The surface our binder covers is a few strands, a tyrosine-bearing loop and the side of a neighbouring helix. It belongs to a DUF5675 domain-containing protein from Bacteroidales.

Here is that target: MKITIRRKIKSRDRTIGELAIDGKVMADTLELRSIDWSKEKKVAGKTAIPCGCYVLSMRWSNKFKRKMPFLENVPHFTGIMIHPGNSLEDTRGCILVGLNYYGNLVRSKTYFETLYRSVEEAMKSGEDVSVEIK

And here is our starting minibinder, 73 residues long: GEKTPFEKKLERMKAAKEKHGMDDKTFEKFKKAAERLFNEDKWLSFEEADELIKKMKAMAKDDGYKEFYKEMQ

Backbone model:
């Protein structure tokens, strides 16, 4: 299974993207500010993760009290998840999923749970799951 | 308890309706659409929800209620 996040709109404080599973768009994303890593430095709690291809694994989250989708080996960051949330207050670097409504997300829990089920089904069938952010 | 996402949105919509003089019939069209979009108790596919946002935007443009629509956002 390949999850792709295409970053569409980059502003001073946020990044809005489109999430597809195996090429089928199924959610929007909200992240912190995208930066040019060759020219800028991470600002804690304000900077989005680097573009790249990451292995996704289901790991326990004390915050959510369940297994959650984590991105492995993210440069400059630890503990990056894809999880529900509506606004920048809900992330310090994790990727939020939902439906973009003028810069914030609505129906985030709904579309996160759809993504969650898809990932679980793929893993039960023995598939690896990757996340490419571009 | 706490106000739901739809209840919060509805408060903003009512204020905008008053400020911009929107008629009740037009307001009810926006209210019905907002209820579907912001009420997570009912299933709505991502594709359907995205189309609903486009329809709300088009209603604001066609009916001349662009300022109302900006304020309800």
């Amino acid at each position: 299974m390949k999850i792709t996040i295409r970053r569409k709109i980059k502003s001073r404080d946020r990044t809005i993207g489109e999430l597809a599973i195996d090429g089928k768009v199924m959610a929007d994303t909200l992240e912190l500010r995208s930066i040019d890593w060759s020219k800028e430095k991470k600002v804690a709690g304000k900077t989005a993760i680097p573009c790249g291809c990451y292995v996704l694994s289901m790991r326990w989250s004390n915050k959510f009290k369940r297994k959650m989708p984590f991105l492995e080996n993210v440069p400059h960051f630890t503990g990056i998840m894809i999880h529900p949330g509506n606004s920048l207050e809900d992330t310090r670097g994790c990727i939020l999923v939902g439906l973009n409504y003028y810069g914030n997300l609505v129906r985030s829990k709904t579309y996160f749970e759809t993504l969650y089920r898809s990932v679980e089904e793929a893993m039960k069938s023995g598939e690896d799951v990757s996340v490419e952010i571009k | 308890g706490e106000k739901t996402p739809f209840e919060k949105k509805l408060e903003r919509m009512k204020a905008a309706k008053e400020k911009h003089g929107m008629d009740d019939k037009t307001f009810e069209k926006f209210k019905k659409a907002a209820e579907r979009l912001f009420n997570e108790d009912k299933w709505l596919s991502f594709e359907e929800a995205d189309e609903l946002i486009k329809k709300m935007k088009a209603m604001a443009k066609d009916d001349g209620y662009k300022e109302f629509y900006k304020e309800m956002q």

Everything I say about structure and binding comes from computed predictions, with nothing measured. Each variant edits the best binder so far, which I call the parent.

We begin with F46E. On the binder's third helix, F46 rests against target M26, A27, D28, L99 and Y111. The F46E form is predicted to grip the target less tightly. It finds no reliable placement, probably because glutamate gives up the ring's packing and brings negative charge toward target D28.

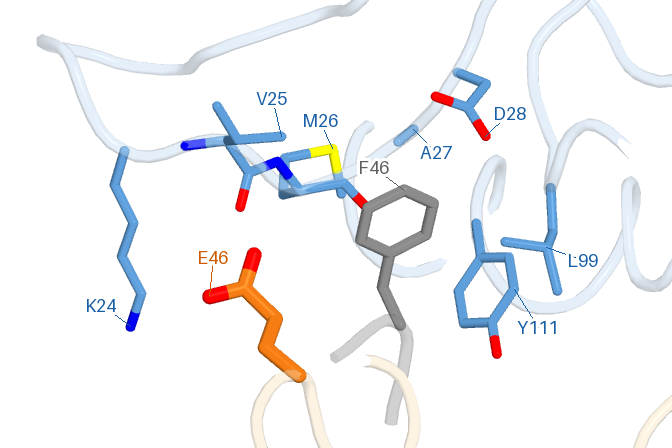
F46E is overlaid on the parent's pose, with the old side chain gray, the new one orange, and target residues including M26, D28, L99 and Y111 blue. Each close-up shows one of several predicted models, with close polar atoms joined by dashes; the discussion ignores those that don't recur across predictions.

Now take F46V with M72A. F46 covers that same patch, while M72 only grazes target Y101. If this pair is tested, it should come out behind the parent. No convincing complex emerges. Valine may be too short to span the patch, though we cannot separate the two edits.

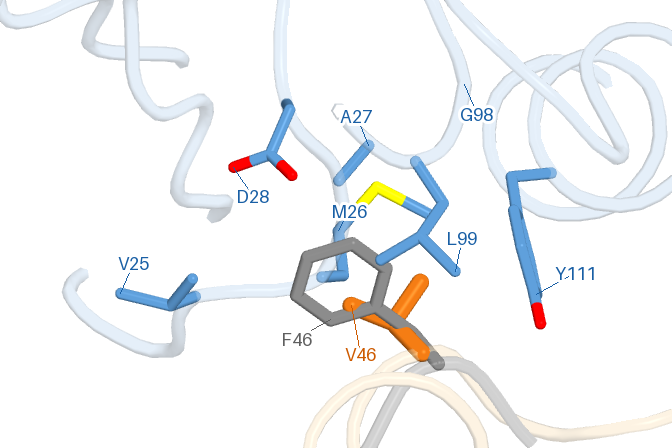
F46V is overlaid on the parent's pose near target M26, D28, L99 and Y111.

E40Y and S45V both alter the loop between the binder's second and third helices. E40 lies against target R107 and hydrogen-bonds to T110; the S45 backbone bonds to target Y111. Per the model, the pair probably lowers affinity. The binding geometry becomes uncertain, perhaps because tyrosine cannot reproduce glutamate's bonds, or because branched valine strains the loop.

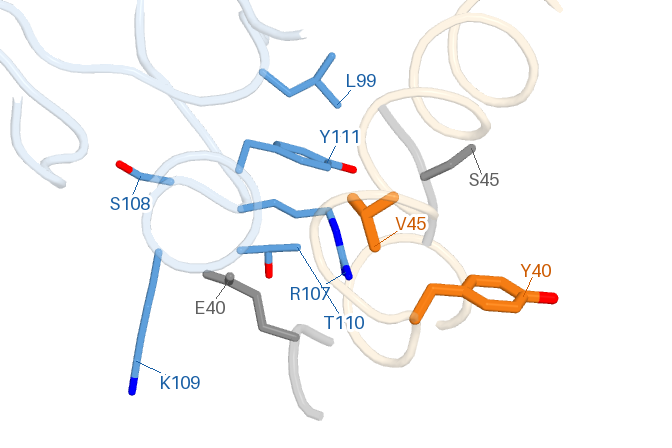
E40Y and S45V are overlaid on the parent's pose beside target R107, T110 and Y111.

Next comes S45R with I53V. S45 makes that backbone bond, and I53 nestles against target L99 and Y101. This variant is thought to leave the binder about as able to bind, so we keep the parent. The pose changes, with R45 brushing target N104 and V53 meeting target Y102, which makes either edit hard to interpret.

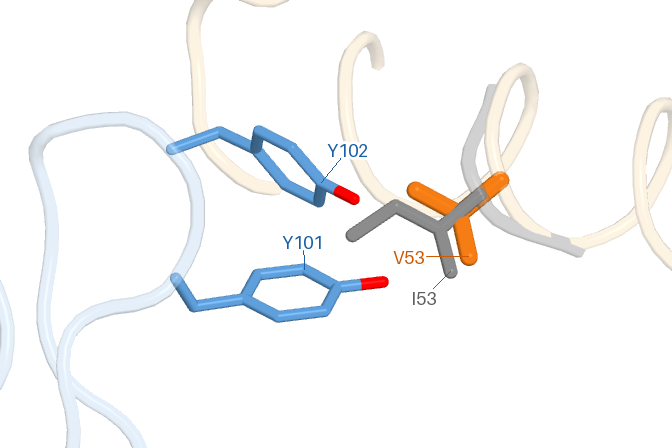
I53V appears near target Y101 and Y102, with the parent overlaid on the new pose.

On the second helix we have A34L with F38Y. A34 has no lasting target contact, while F38 touches target Y101 and V106. When we examine binding, the computed result is a large gain, and this becomes the parent. L34 now reaches target Y101, and Y38 keeps only V106. Binder M56 also settles against Y101 and Q73 hydrogen-bonds to it. Elsewhere, binder E40 picks up target K109, while binder Y69 loses its bond to Y102. Better burial of the Y101 ring is a plausible reason, but neither edit can claim the credit alone.

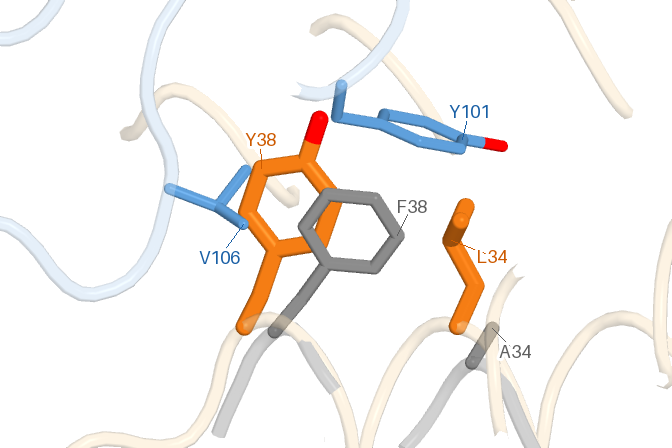
A34L and F38Y are shown with target Y101 and V106.

Consider H20N with F46D. H20, on the first helix, has no steady partner, and F46 sits on the patch around target D28. This form is predicted to grip far less tightly. N20 stays out of contact, and D46 hydrogen-bonds to target Y111 but abandons the packing. Binder R36, W43 and L44 lose contacts too, although P5 and K57 gain some. A short acid probably suits this patch poorly.

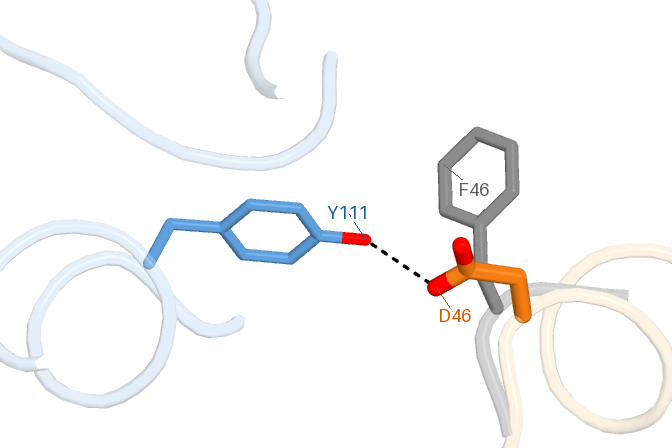
F46D appears beside target Y111, with the parent overlaid on the new pose.

What about L37S? From the second helix, L37 presses against target Y101 and V106, and its backbone bonds to R107. If tested, L37S should come out far behind the parent. The model cannot place it reliably, presumably because small, polar serine leaves those hydrophobic surfaces uncovered.

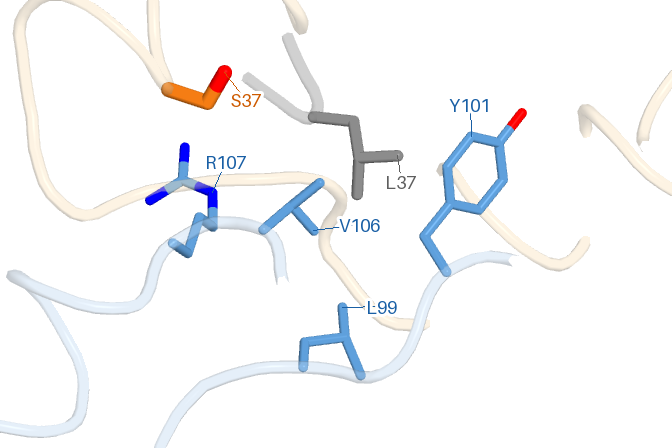
L37S is overlaid on the parent's pose among target L99, Y101, V106 and R107.

Back in the loop, we have E40G. Here E40 leans on target R107 and K109, and hydrogen-bonds to the K109 and T110 backbone and the T110 side chain. Per the model, E40G probably lowers affinity sharply. No dependable pose remains. Glycine has no carboxylate to accept those bonds, and it may also loosen the loop.

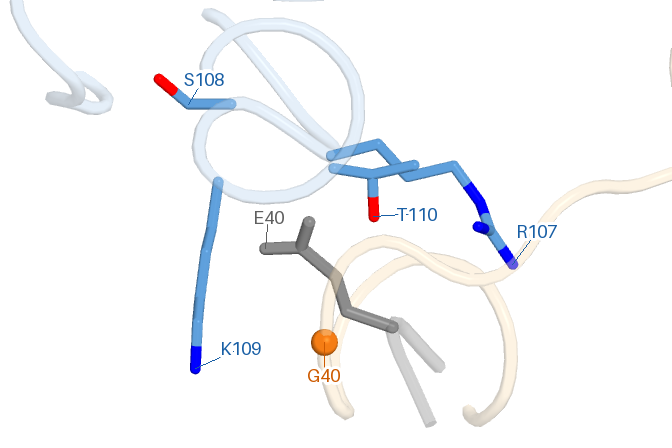
E40G is overlaid on the parent's pose beside target R107, S108, K109 and T110.

A little further along is L44E. L44 lies against target R107, with a backbone bond to Y111. This variant is thought to leave the binder much less able to bind, and its position on the target is unresolved. You might expect glutamate to pair with arginine, but this spot seems to need nonpolar packing against the arginine's side chain.

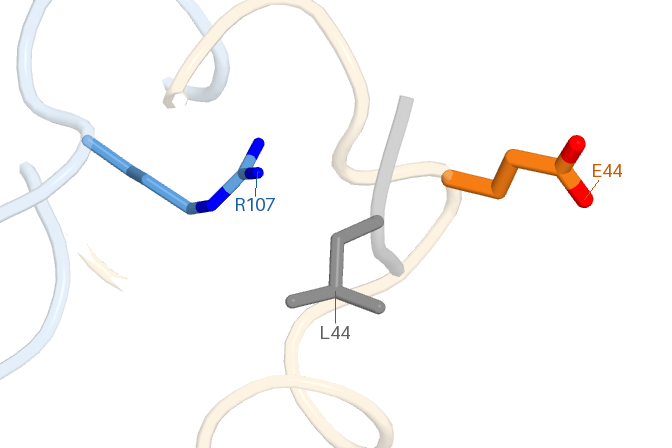
L44E is overlaid on the parent's pose next to target R107.

W43S and S45V flank that leucine. W43 rests on target T110, and S45 is the residue whose backbone bonds to target Y111 in the starting design. For binding, the computed result is a large loss relative to the parent. There is no trustworthy pose to inspect. Losing the broad indole ring could explain it, but so could valine in the loop.

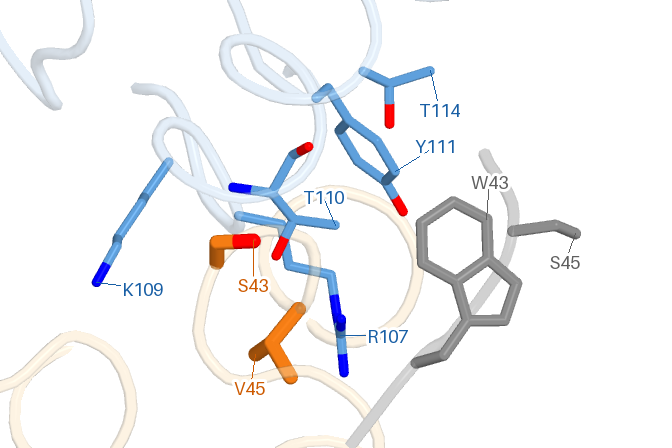
W43S and S45V are overlaid on the parent's pose near target R107, T110, Y111 and T114.

Now look at L34M with I53V. Both old residues touch target Y101, and I53 also reaches L99. This form is predicted to grip about as tightly, and the parent stays. M34 and V53 both keep Y101, although V53 misses L99 and binder M56 slips off Y101. That ring apparently accepts some variety in its hydrophobic neighbours.

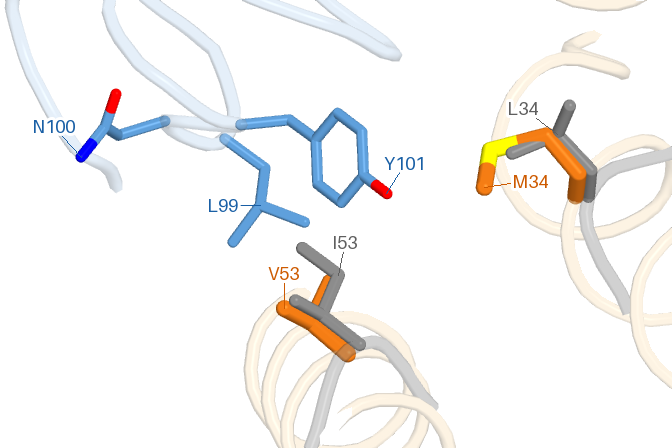
L34M and I53V are shown with target L99, N100 and Y101.

K42L changes a loop residue whose backbone bonds to target R107. If tested, it should come out roughly level with the parent, which we retain. Leucine makes the same bond, so the lysine's charge seems dispensable.

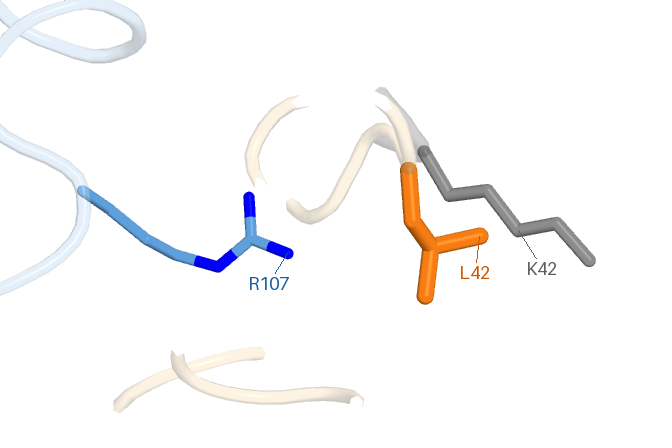
K42L is shown beside target R107.

With F46K, we again replace the ring lying on target M26, A27, D28, L99 and Y111. Per the model, F46K probably boosts affinity, and it becomes the parent. K46 stretches along target V25, M26, A27 and L99, forms salt bridges with E18 and D28, and bonds to Y111 through its backbone. Lysine's hydrocarbon stem likely stands in for the ring while its charged tip complements the acids. Around it, binder W43 gains target Y111, A49 replaces I53 against target L99, and E40 lets go of target K109. Binder D50 also comes near target D28, a possible repulsion.

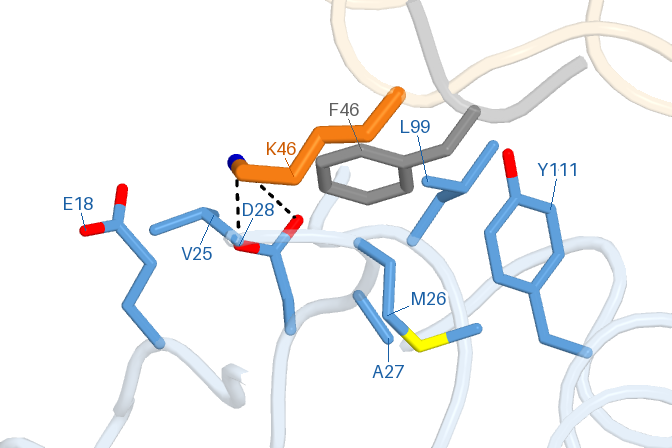
F46K is shown with target E18, V25, M26, A27, D28, L99 and Y111.

Next is R36L with K46E. The R36 backbone, on the second helix, bonds to target R107, and K46 holds those salt bridges. This variant is thought to leave the binder far less able to bind. It has no settled pose. Reversing the charge beside target E18 and D28 is the likely cause, in line with the earlier acids here, though R36L may contribute.

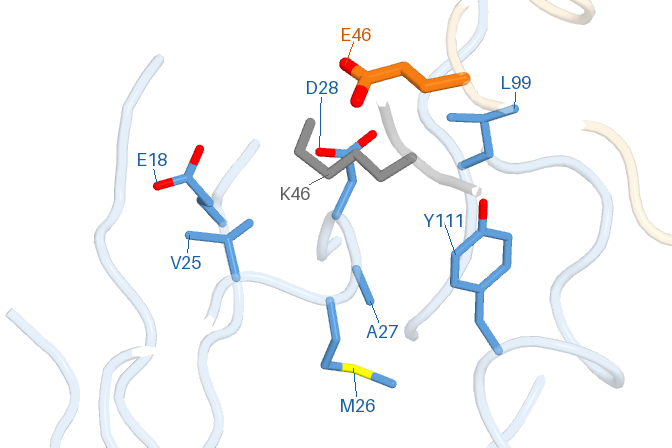
K46E is shown with target residues including E18, D28, L99 and Y111.

Then we have N39Q with I53W. In the loop, N39 makes a backbone bond to target R107, while I53 now touches target Y101 and Y102. Examining binding gives a large predicted loss. The complex is no longer well defined. Tryptophan may crowd the tyrosines, but I cannot rule out the glutamine.

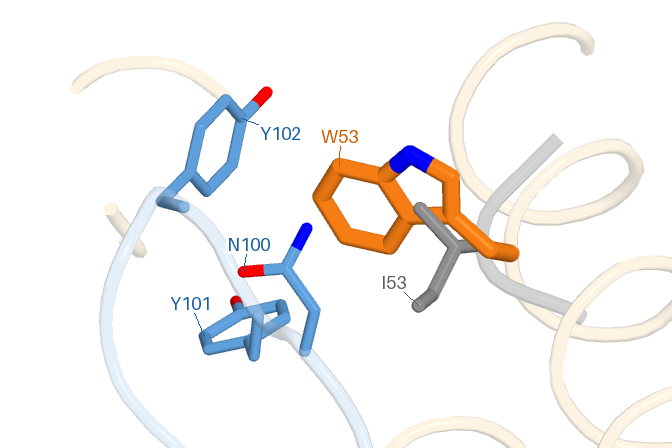
I53W is shown with target N100, Y101 and Y102.

L44Y with M72W enlarges two side chains. L44 lies against target R107 and bonds to Y111 through its backbone; M72, on the fourth helix, just skims target Y101. This form is predicted to grip much less tightly. Both new residues keep the old contacts, so those do not explain it. Elsewhere, binder L34 and Q73 lose their packing with target Y101, K46 loses its bridge to target E18, and P5 gains target N86. The added bulk may be nudging the binder out of position.

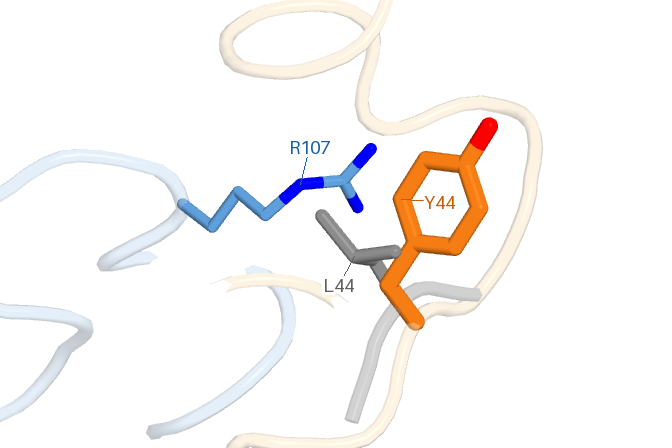
L44Y is shown beside target R107.

E40S shortens the glutamate that rests on target R107 and bonds to the backbone and side chain of T110. If tested, it should fall far behind the parent. Serine only brushes those residues, and binder Q73 loses its packing with target Y101. A small polar group apparently lacks the reach, and perhaps the charge, needed here.

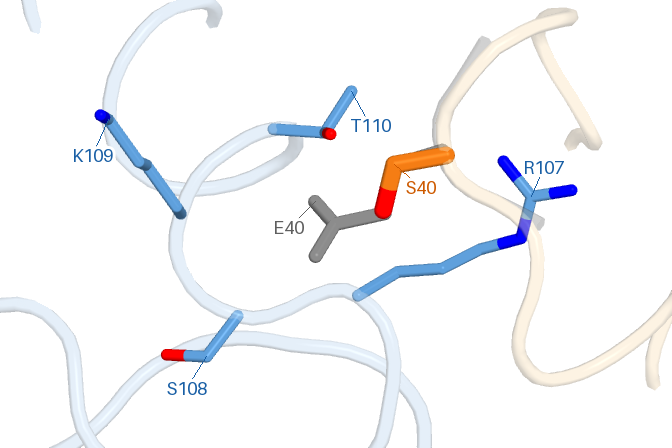
E40S is shown with target R107, S108, K109 and T110.

Next door, N39S replaces the asparagine whose backbone bonds to target R107. Per the model, this probably leaves affinity about unchanged, so the parent stands. Serine keeps the bond, which may be why. Binder Y38 and E40 regain target Y101 and K109 respectively, while K46 loses its bridge to target E18 and A49 leaves target L99.

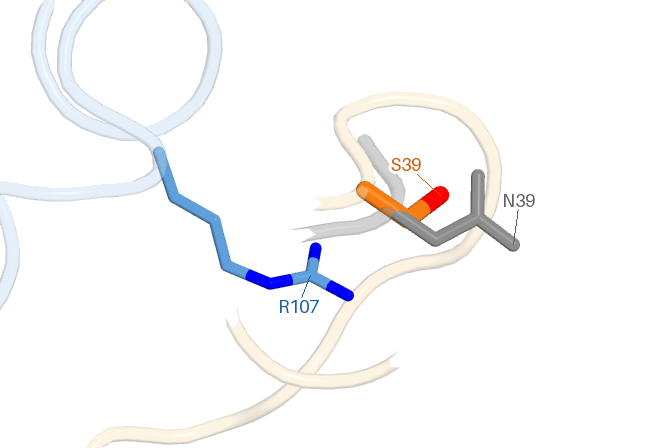
N39S is shown beside target R107.

K42M returns to the lysine whose backbone also bonds to target R107. This variant is thought to leave the binder about as able to bind, and it is not carried forward. The bond survives, again suggesting that the main chain does the work here.

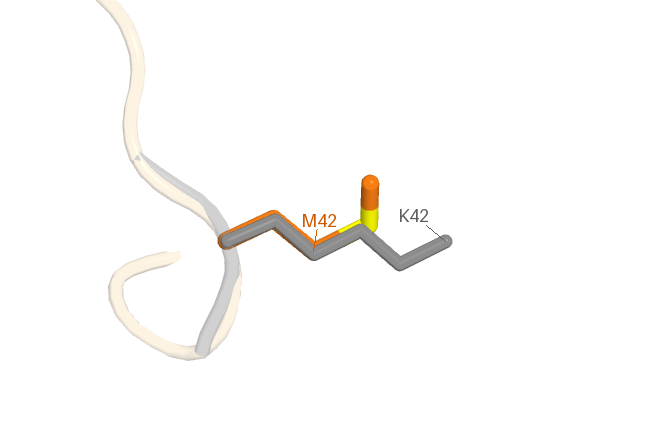
K42M is shown with no target residue near enough to draw.

So the best design carries A34L, F38Y and F46K, and it is predicted to bind far better than the start.

Here is its sequence: GEKTPFEKKLERMKAAKEKHGMDDKTFEKFKKALERLYNEDKWLSKEEADELIKKMKAMAKDDGYKEFYKEMQ

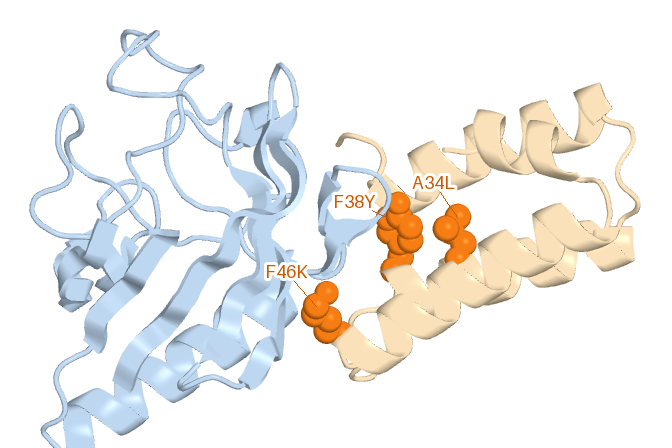
The whole complex has the target in pale blue and the binder in pale orange, with side chains changed from the start as orange spheres.

What does this target want from a binder? The predictions favor hydrophobic cover for target Y101 and V106, supplied by binder L37, the L34 and Y38 pairing, and a modest side chain such as isoleucine or valine at 53. Along target R107 to Y111, they favor a binder loop with glutamate at 40 and leucine at 44, and possibly tryptophan at 43. Positions 39 and 42 bond through the backbone and allow some freedom. At 46, they favor lysine, long enough to pack and positive enough to meet target E18 and D28.

They argue against acids at binder positions 44 and 46, and against shrinking 37 or 40. Large aromatics at 44 or 53 and valine at 45 also look risky, though we see those only alongside other edits.